# Nanobody replacements at a helix and loop surface of a Suessiales methyltransferase domain

The target is a methyltransferase domain-containing protein from Suessiales, and the sequence shown may be one domain of it. The site comprises several helices and an adjoining loop.

Target sequence: MLPRRLVLCGRTREYRRAAAELPLKLGSRVLEVGCHEGLTTALLSERFGPAHVLGVDRSAAAVSAARTRFPGLSFDVLDVNMPGGIQSRLQALSLLCRGPGPETEDNGFRACFLDLGGDAKLSAVLQAVAELRQLPGLELLVVKSEALLRLRRDSALVASSFSTAPSTKSQTRPMLREQLLVRTQIRWSAAHEVVE

Starting nanobody (VHH): QVQLQESGGGLVQPGGSLRLSCAASGRLFRVLGSSWFRQAPGKEREFVATAYVRTGATFYADSVQGRFTVSRDNAKNTVYLQMNSLKPEDTAVYYCAIMDVLPDGRFKEYWGQGTQVTVSS

Folding the sequences together gives this model.
Amino acid sequence: MLPRRLVLCGRTREYRRAAAELPLKLGSRVLEVGCHEGLTTALLSERFGPAHVLGVDRSAAAVSAARTRFPGLSFDVLDVNMPGGIQSRLQALSLLCRGPGPETEDNGFRACFLDLGGDAKLSAVLQAVAELRQLPGLELLVVKSEALLRLRRDSALVASSFSTAPSTKSQTRPMLREQLLVRTQIRWSAAHEVVE
Amino acid sequence: QVQLQESGGGLVQPGGSLRLSCAASGRLFRVLGSSWFRQAPGKEREFVATAYVRTGATFYADSVQGRFTVSRDNAKNTVYLQMNSLKPEDTAVYYCAIMDVLPDGRFKEYWGQGTQVTVSS
Repeated sequence: MLPRRLVLCGRTREYRRAAAELPLKLGSRVLEVGCHEGLTTALLSERFGPAHVLGVDRSAAAVSAARTRFPGLSFDVLDVNMPGGIQSRLQALSLLCRGPGPETEDNGFRACFLDLGGDAKLSAVLQAVAELRQLPGLELLVVKSEALLRLRRDSALVASSFSTAPSTKSQTRPMLREQLLVRTQIRWSAAHEVVE
Repeated sequence: QVQLQESGGGLVQPGGSLRLSCAASGRLFRVLGSSWFRQAPGKEREFVATAYVRTGATFYADSVQGRFTVSRDNAKNTVYLQMNSLKPEDTAVYYCAIMDVLPDGRFKEYWGQGTQVTVSS
């Protein structure tokens, strides 16, 4: 299983900049969940080709608007948080969106961009992240969520080298408080804000 | 202020040809694509053709596929619609639209004033 990279963006500008600029293998199939009226899906399609990009949204009206605004690009109605999960539907949709030519074993979405909207509850965002991280072959998940970004910013990471042998200095009180902190599994790389 | 101006419309007999142009004035930052729409009297505006800048991909409404060709002159930010084998059903006001991507990542859609195409014997 490839380590999954999770990239967090707070605002639309950073999210769309990630769509335009983050390093991804050319020819990757890309999913946008929460495509709204299709603007970011169009940027992704410009970069990766219309046949390699699918935008989905739970709103049929948003999908209809996206199809009207961006003729020839691929959009479909899907609620990422639907009961029963989405993996079989997305696998089928991934096959329909592949480009022409011989198909190899690598026919899933390699990257996903998630934007449930600025007022989305953190619980809905986390549910979607959990579902999307289970997609086979996914290497990158880019998430636009101010709520999730705030959670990360307000979090502390307790170092894995937390000492079991106390030093001779006055560290009893701070060390006891640090021992009570919940260690997160979220890590950020300098290049890609990697979360495993 | 970006302004779009269509030209090349007019009266033509069935089977004839016209070439529409749409020229942009003002500052555009990064044009994603250009589209043609049309509106016949008493009908809703409908899609005709789109050209995307970076991929060069073009898409057409079924009703015009094979008869119309959309193209762009990217240096001039001008989009063209070559209309061949015109039919009376093609009679409409033709509008161009351009989607520009602003430096801050926002999108801005610009529309022209329209040019009349009339196909009549």

Numbering is sequential along each chain and follows no antibody scheme. All structures here are modeled, and every effect on binding is a prediction drawn from them, not a measurement.

Initially, the binder's CDR1 lies against target E46 and F70, CDR2 covers E46, P50 and the P71 to L73 stretch, and CDR3 reaches R16, L39, L43, R69 and F70. Each mutant is built on and compared with the baseline, the best design up to that point.

## The E46 helix and the P71 loop

The first mutant carries R to Y at position 30 in CDR1 and V to R at position 101 in CDR3. Binder R30 forms a salt bridge with target E46, while V101 grazes L43. The mutant ranks lower than the starting design. It cannot be placed reliably on the target, so loss of the charge pair is only a possible cause.

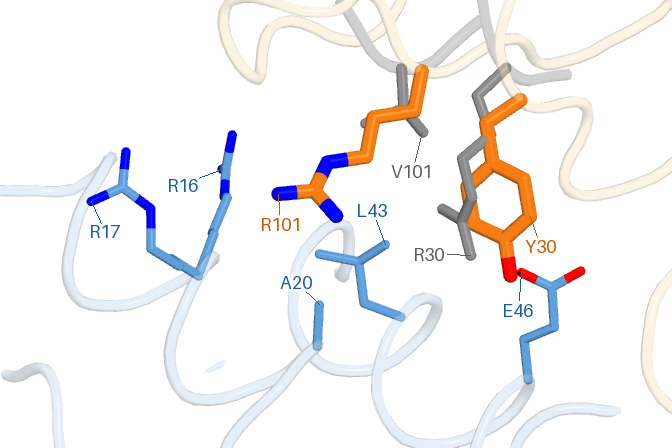
R to Y at position 30 and V to R at position 101 near target R16, L43 and E46, with old side chains gray, new ones orange and target residues blue. The close-ups each come from a single predicted structure, whose polar contacts are dashed; some don't hold up in repeat predictions, and the text doesn't count them.

Next come Y to L at position 52 in CDR2, and V to L at position 101 and G to A at position 105 in CDR3. Binder Y52 hydrogen-bonds to the target's P71 backbone and rests against L73, V101 brushes L43, and the G105 backbone bonds to R16. The result is a poorer predicted binder. Its placement is uncertain, and the three effects cannot be separated.

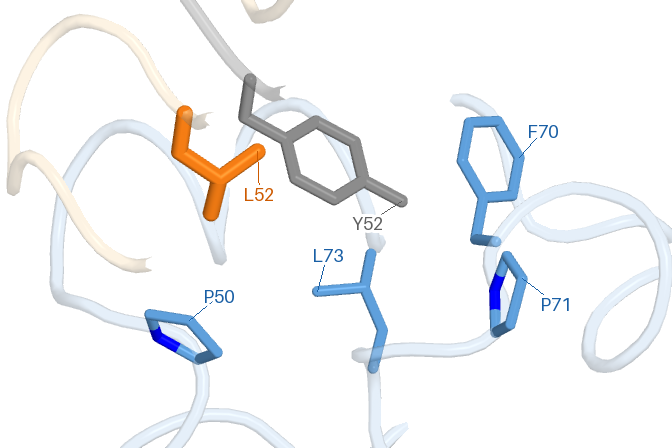
Y to L at position 52, beside target F70, P71 and L73.

Another mutant combines L to I at position 32 in CDR1, F to V at position 59 in CDR2 and V to T at position 101. Binder L32 contacts target E46 and F70, F59 covers P50, P71 and G72, and V101 just reaches L43. This combination ranks lower. No dependable complex emerges, though the β-branched side chains may fit these surfaces less well.

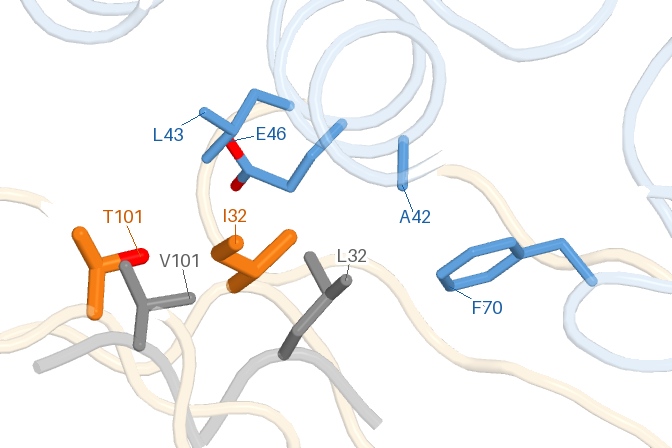
L to I at position 32 and V to T at position 101, with target L43, E46 and F70.

Y to F at position 52 removes the hydroxyl from the residue bonded to target P71, and D to G at position 104 removes a CDR3 side chain that skims target R13. The mutant is a poorer predicted binder. A lost hydrogen bond could contribute, but the modeled arrangement is too uncertain to tell.

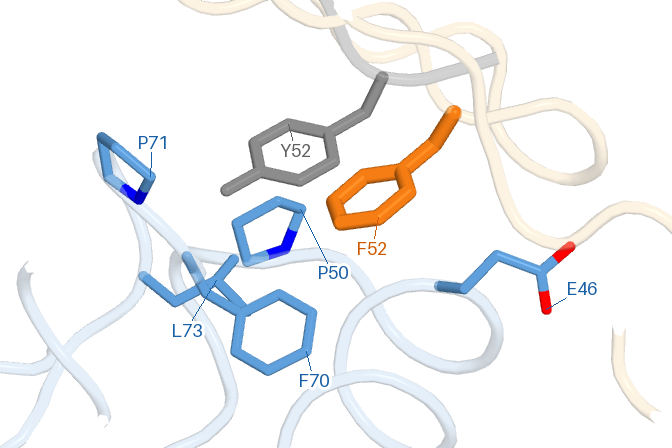
Y to F at position 52, near target F70, P71 and L73.

Y to F at position 52 recurs with F to M at position 59 and F to S at position 107. The first two rings meet the target's P71 loop, and CDR3 residue F107 lies on target L39 and L43. Together these replacements rank lower. There is no trustworthy geometry to inspect, although serine would offer the two leucines little nonpolar surface.

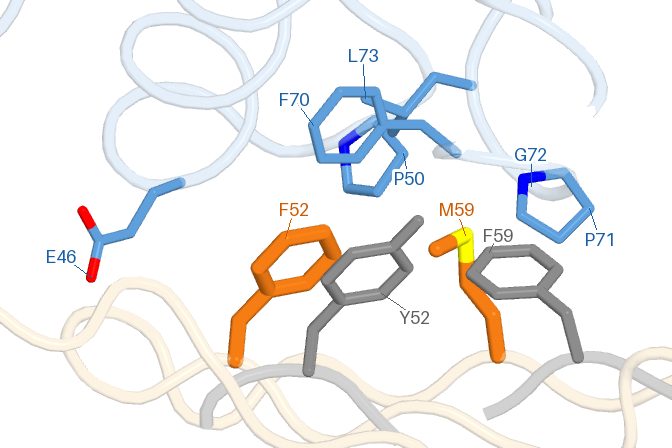
Y to F at position 52 and F to M at position 59, with target P50, P71 and L73.

F to L at position 59 is paired with D to G at position 104, altering the ring over target P50, P71 and G72 and the faint contact with R13. This is a poorer predicted binder, so the starting design remains the baseline. Its binding mode is unresolved, but leucine may cover the prolines less well than a flat ring does.

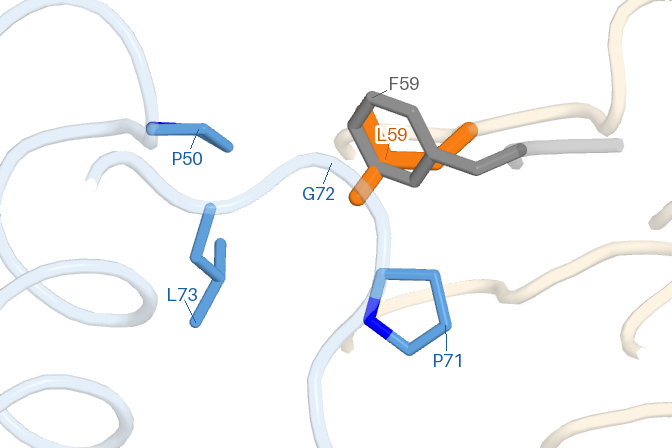
F to L at position 59, facing target P50, P71 and G72.

## Around R69, F70 and P50

Within CDR3, M to Q at position 99 accompanies R to E at position 106. Binder M99 lies against target R69 and F70, and R106 lightly touches R16. The mutant ranks higher, and both replacements enter the baseline. Q99 keeps the F70 contact and hydrogen-bonds to the R69 backbone, E106 has no persistent partner, and binder F107 leaves L43. The new bond may help, as may removing a positive charge near R16.

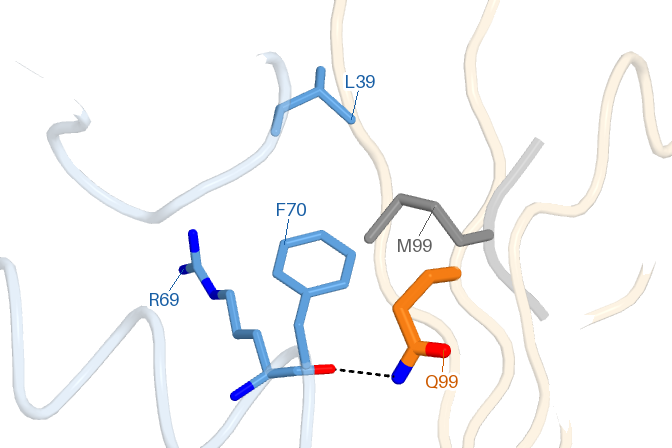
M to Q at position 99, beside target L39, R69 and F70.

F to D at position 59 changes the ring that now covers target P50 and G72, while E to D at position 109 shortens a CDR3 residue that grazes R69. This mutant ranks far lower. No reliable complex is obtained, but burying a carboxylate against proline would plausibly be costly.

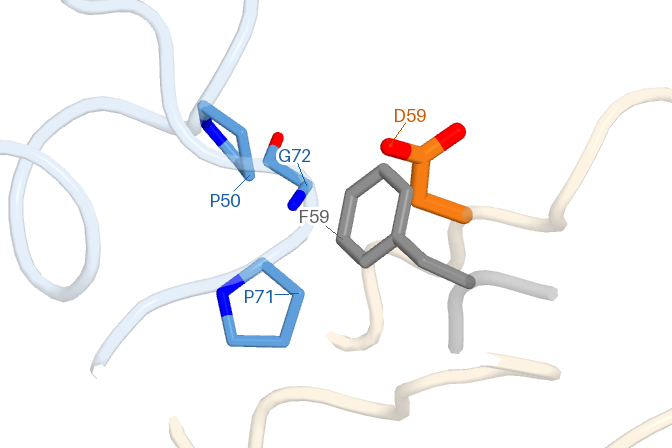
F to D at position 59, with target P50, P71 and G72.

The next pair is L to F at position 32 and V to I at position 101. Binder L32 contacts target E46 and F70, whereas V101 has no stable contact in this baseline. A far better predicted binder results, and both replacements are kept. F32 additionally reaches target A42, I101 brushes L43, and binder F107 regains L43. The larger nonpolar side chains probably fill the interface more completely, though their shares are unknown.

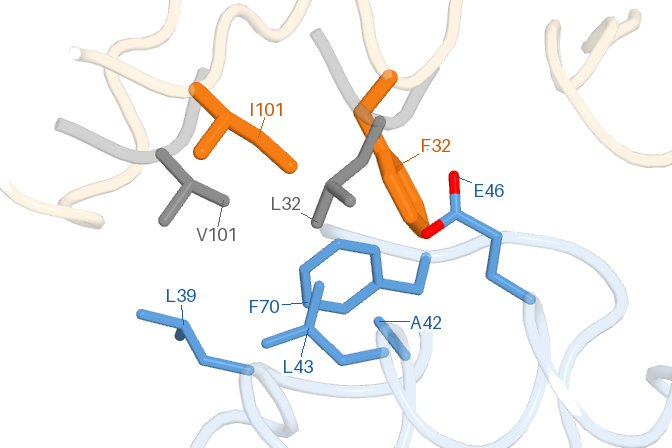
L to F at position 32 and V to I at position 101, near target A42, L43, E46 and F70.

S to W at position 35 enlarges a CDR1 residue with no lasting target contact, and Q to M at position 99 reverts the residue that bonds to target R69 and touches F70. The mutant ranks lower. W35 bonds to the R69 backbone and touches F70, M99 contacts L39, R69 and F70, and binder E109 pairs with R69. Meanwhile, binder F59 trades target P50 for P71, and F107 trades F70 for R16, suggesting that the added contacts come with an unfavorable shift.

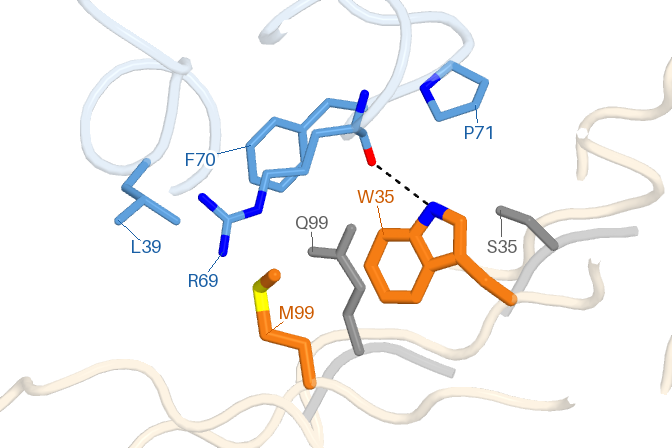
S to W at position 35 and Q to M at position 99, with target L39, R69 and F70.

One mutant joins S to M at position 34 in CDR1, A to E at position 57 in CDR2 and E to D at position 109. Binder A57 just reaches target P50, and the other two lack regular partners. Its rank is essentially unchanged, and the baseline stands. M34 remains unengaged, E57 rests on P50, and binder D109 and E106 form salt bridges with target R69 and R16, respectively. These charge pairs may barely repay the cost of shedding water.

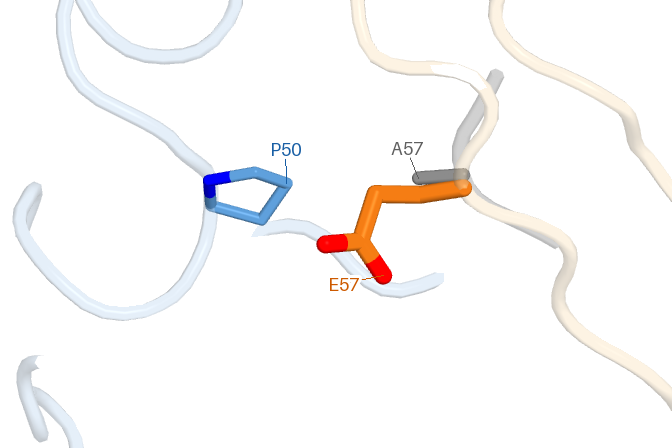
A to E at position 57, beside target P50.

## The R16 helix and the flanking charges

A to S at position 57, G to Y at position 105 and E to D at position 109 are made together. In the baseline, A57 and G105 only graze target P50 and R16, respectively, and E109 has no consistent contact. The mutant is a better predicted binder, and all three replacements carry forward.

Y105 lies across target R16, R17, A20 and L43, hydrogen-bonds to E21, and bonds through its backbone to R16. S57 still only grazes P50, and the D109 and E106 salt bridges form again. Because those bridges brought no net gain in the preceding mutant, the tyrosine is the likeliest contributor, although it is not tested alone.

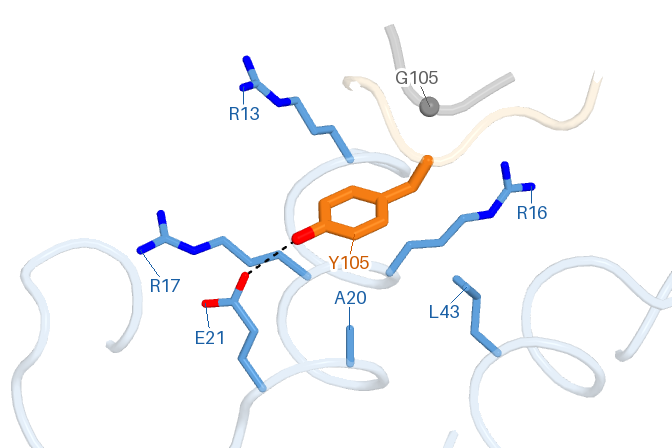
G to Y at position 105, with target R16, R17, A20, E21 and L43.

R to Y at position 54 alters a CDR2 residue resting on target E46, and D to F at position 109 replaces the charge partner of target R69. This pair ranks lower. Y54 retains the E46 contact and F109 touches L39, R69 and F70, but the salt bridges to R69 and R16 both disappear. The added nonpolar contact may not compensate, or tyrosine may suit position 54 less well.

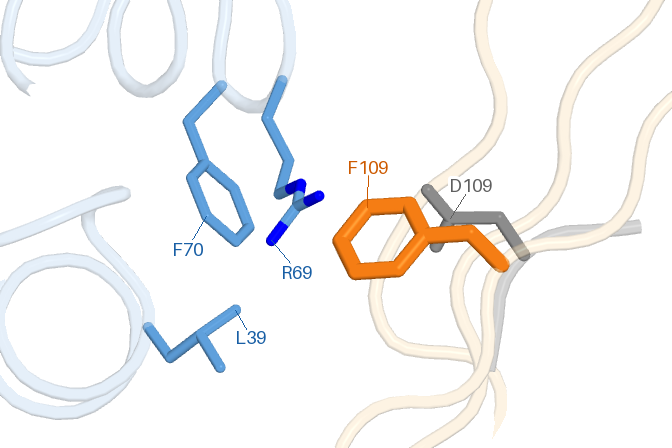
D to F at position 109, near target L39, R69 and F70.

## Along the helix from L39 to E46

The following mutant has Y to W at position 52, R to H at position 54 and Q to Y at position 99. Binder Y52 bonds to the target's P71 backbone and touches F70 and L73, R54 meets E46, and Q99 bonds to the R69 backbone beside F70. It is a far poorer predicted binder.

W52 contacts target E46 and L73, and Y99 touches F70, but both bonds to the target backbone vanish. Binder R30 also loses its bridge to E46, F32 leaves F70, and T50 leaves P71. The bulkier rings probably displace the binder, outweighing a new bond from the H54 backbone to E46 and a Y105 contact with R13.

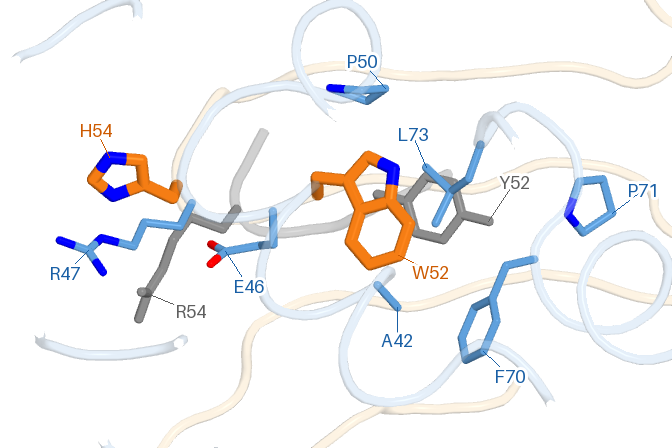
Y to W at position 52 and R to H at position 54, with target E46, F70, P71 and L73.

R to K at position 54 keeps a positive side chain against target E46, while E to R at position 106 reverses the charge paired with target R16. The mutant ranks about level with the baseline and is not adopted. K54 preserves the E46 contact and R106 merely brushes R16, which suggests that this salt bridge contributes little.

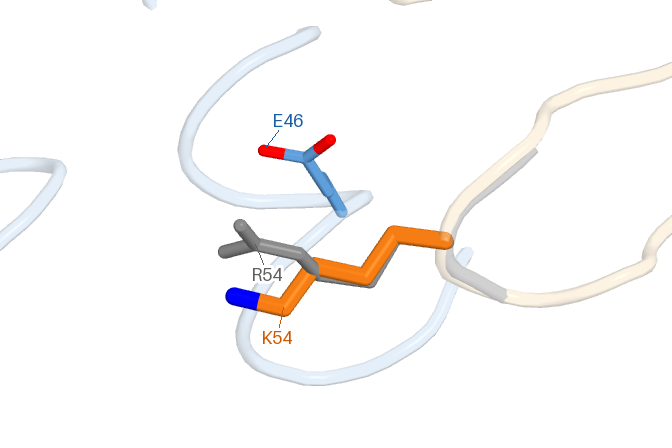
R to K at position 54, beside target E46.

Y to V at position 105 comes with F to Y at position 107. Binder Y105 spans the target's R16 helix and L43, while F107 covers L39, L43 and F70 and bonds through its backbone to R69. The resulting design ranks lower. V105 retains only R16 and L43, Y107 keeps the ring contacts but bonds to the L39 backbone instead of R69, and binder E106 loses its salt bridge. Reduced coverage of the R16 helix is a likely cause, though Y107 may also contribute.

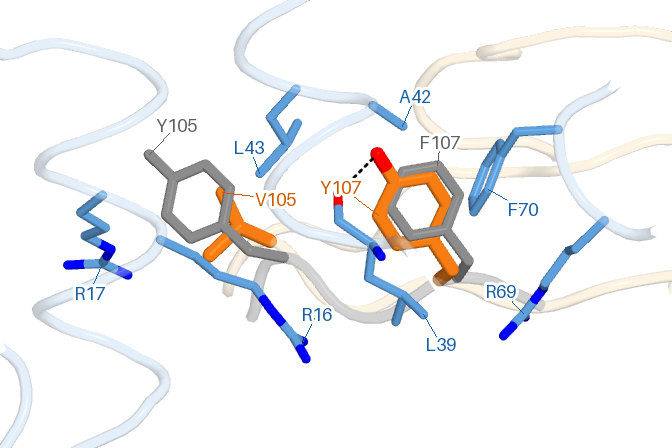
Y to V at position 105 and F to Y at position 107, near target R16, L39, L43 and F70.

F to Y at position 32 adds a hydroxyl to the ring against target A42, E46 and F70, and T to V at position 50 removes one from a CDR2 residue against P71. The mutant is a comparable predicted binder, leaving the baseline in place. Y32 keeps those contacts and bonds to the A42 backbone, while V50 scarcely reaches P71. The two effects may be small or may cancel.

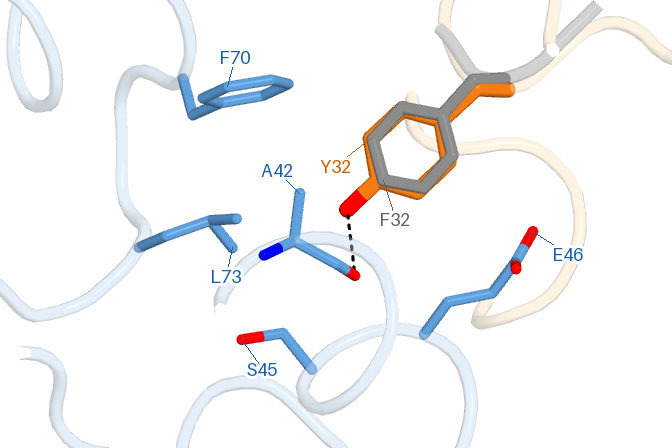
F to Y at position 32, with target A42, E46 and F70.

## The whole interface

The best design carries F32, S57, Q99, I101, Y105, E106 and D109, and is a far better predicted binder than the starting nanobody.

Final sequence: QVQLQESGGGLVQPGGSLRLSCAASGRLFRVFGSSWFRQAPGKEREFVATAYVRTGSTFYADSVQGRFTVSRDNAKNTVYLQMNSLKPEDTAVYYCAIQDILPDYEFKDYWGQGTQVTVSS

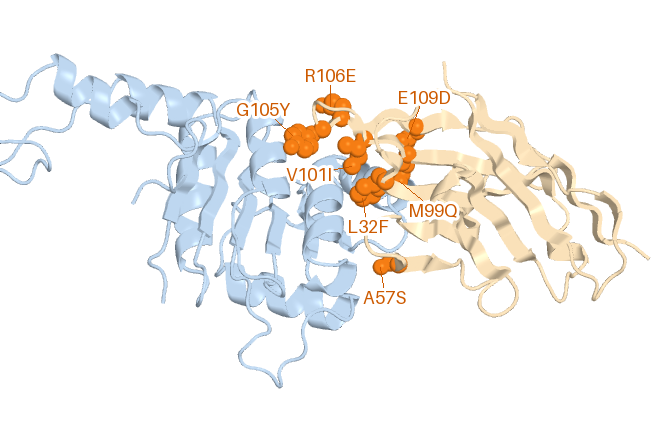
The final complex, with the target pale blue, the binder pale orange and side chains that differ from the start as orange spheres.

The predictions favor nonpolar coverage of target L39, A42, L43 and F70, supplied by aromatic rings at binder positions 32 and 107 with isoleucine at 101. They also favor tyrosine at 105 across the R16 helix and phenylalanine at 59 over target P50 and G72. Binder Y52 and Q99 supply hydrogen bonds to the target backbone, and R30 pairs with E46. Since every mutant contains several replacements, these individual preferences remain inferences.

Acidic residues at binder positions 106 and 109 complement the target's arginines but show no clear benefit of their own, and lysine appears acceptable at 54. The predictions argue against nonaromatic residues at 59, particularly aspartate, against replacing Y52, and against bulky rings at 35 or 99, where added size accompanies the loss of neighboring contacts.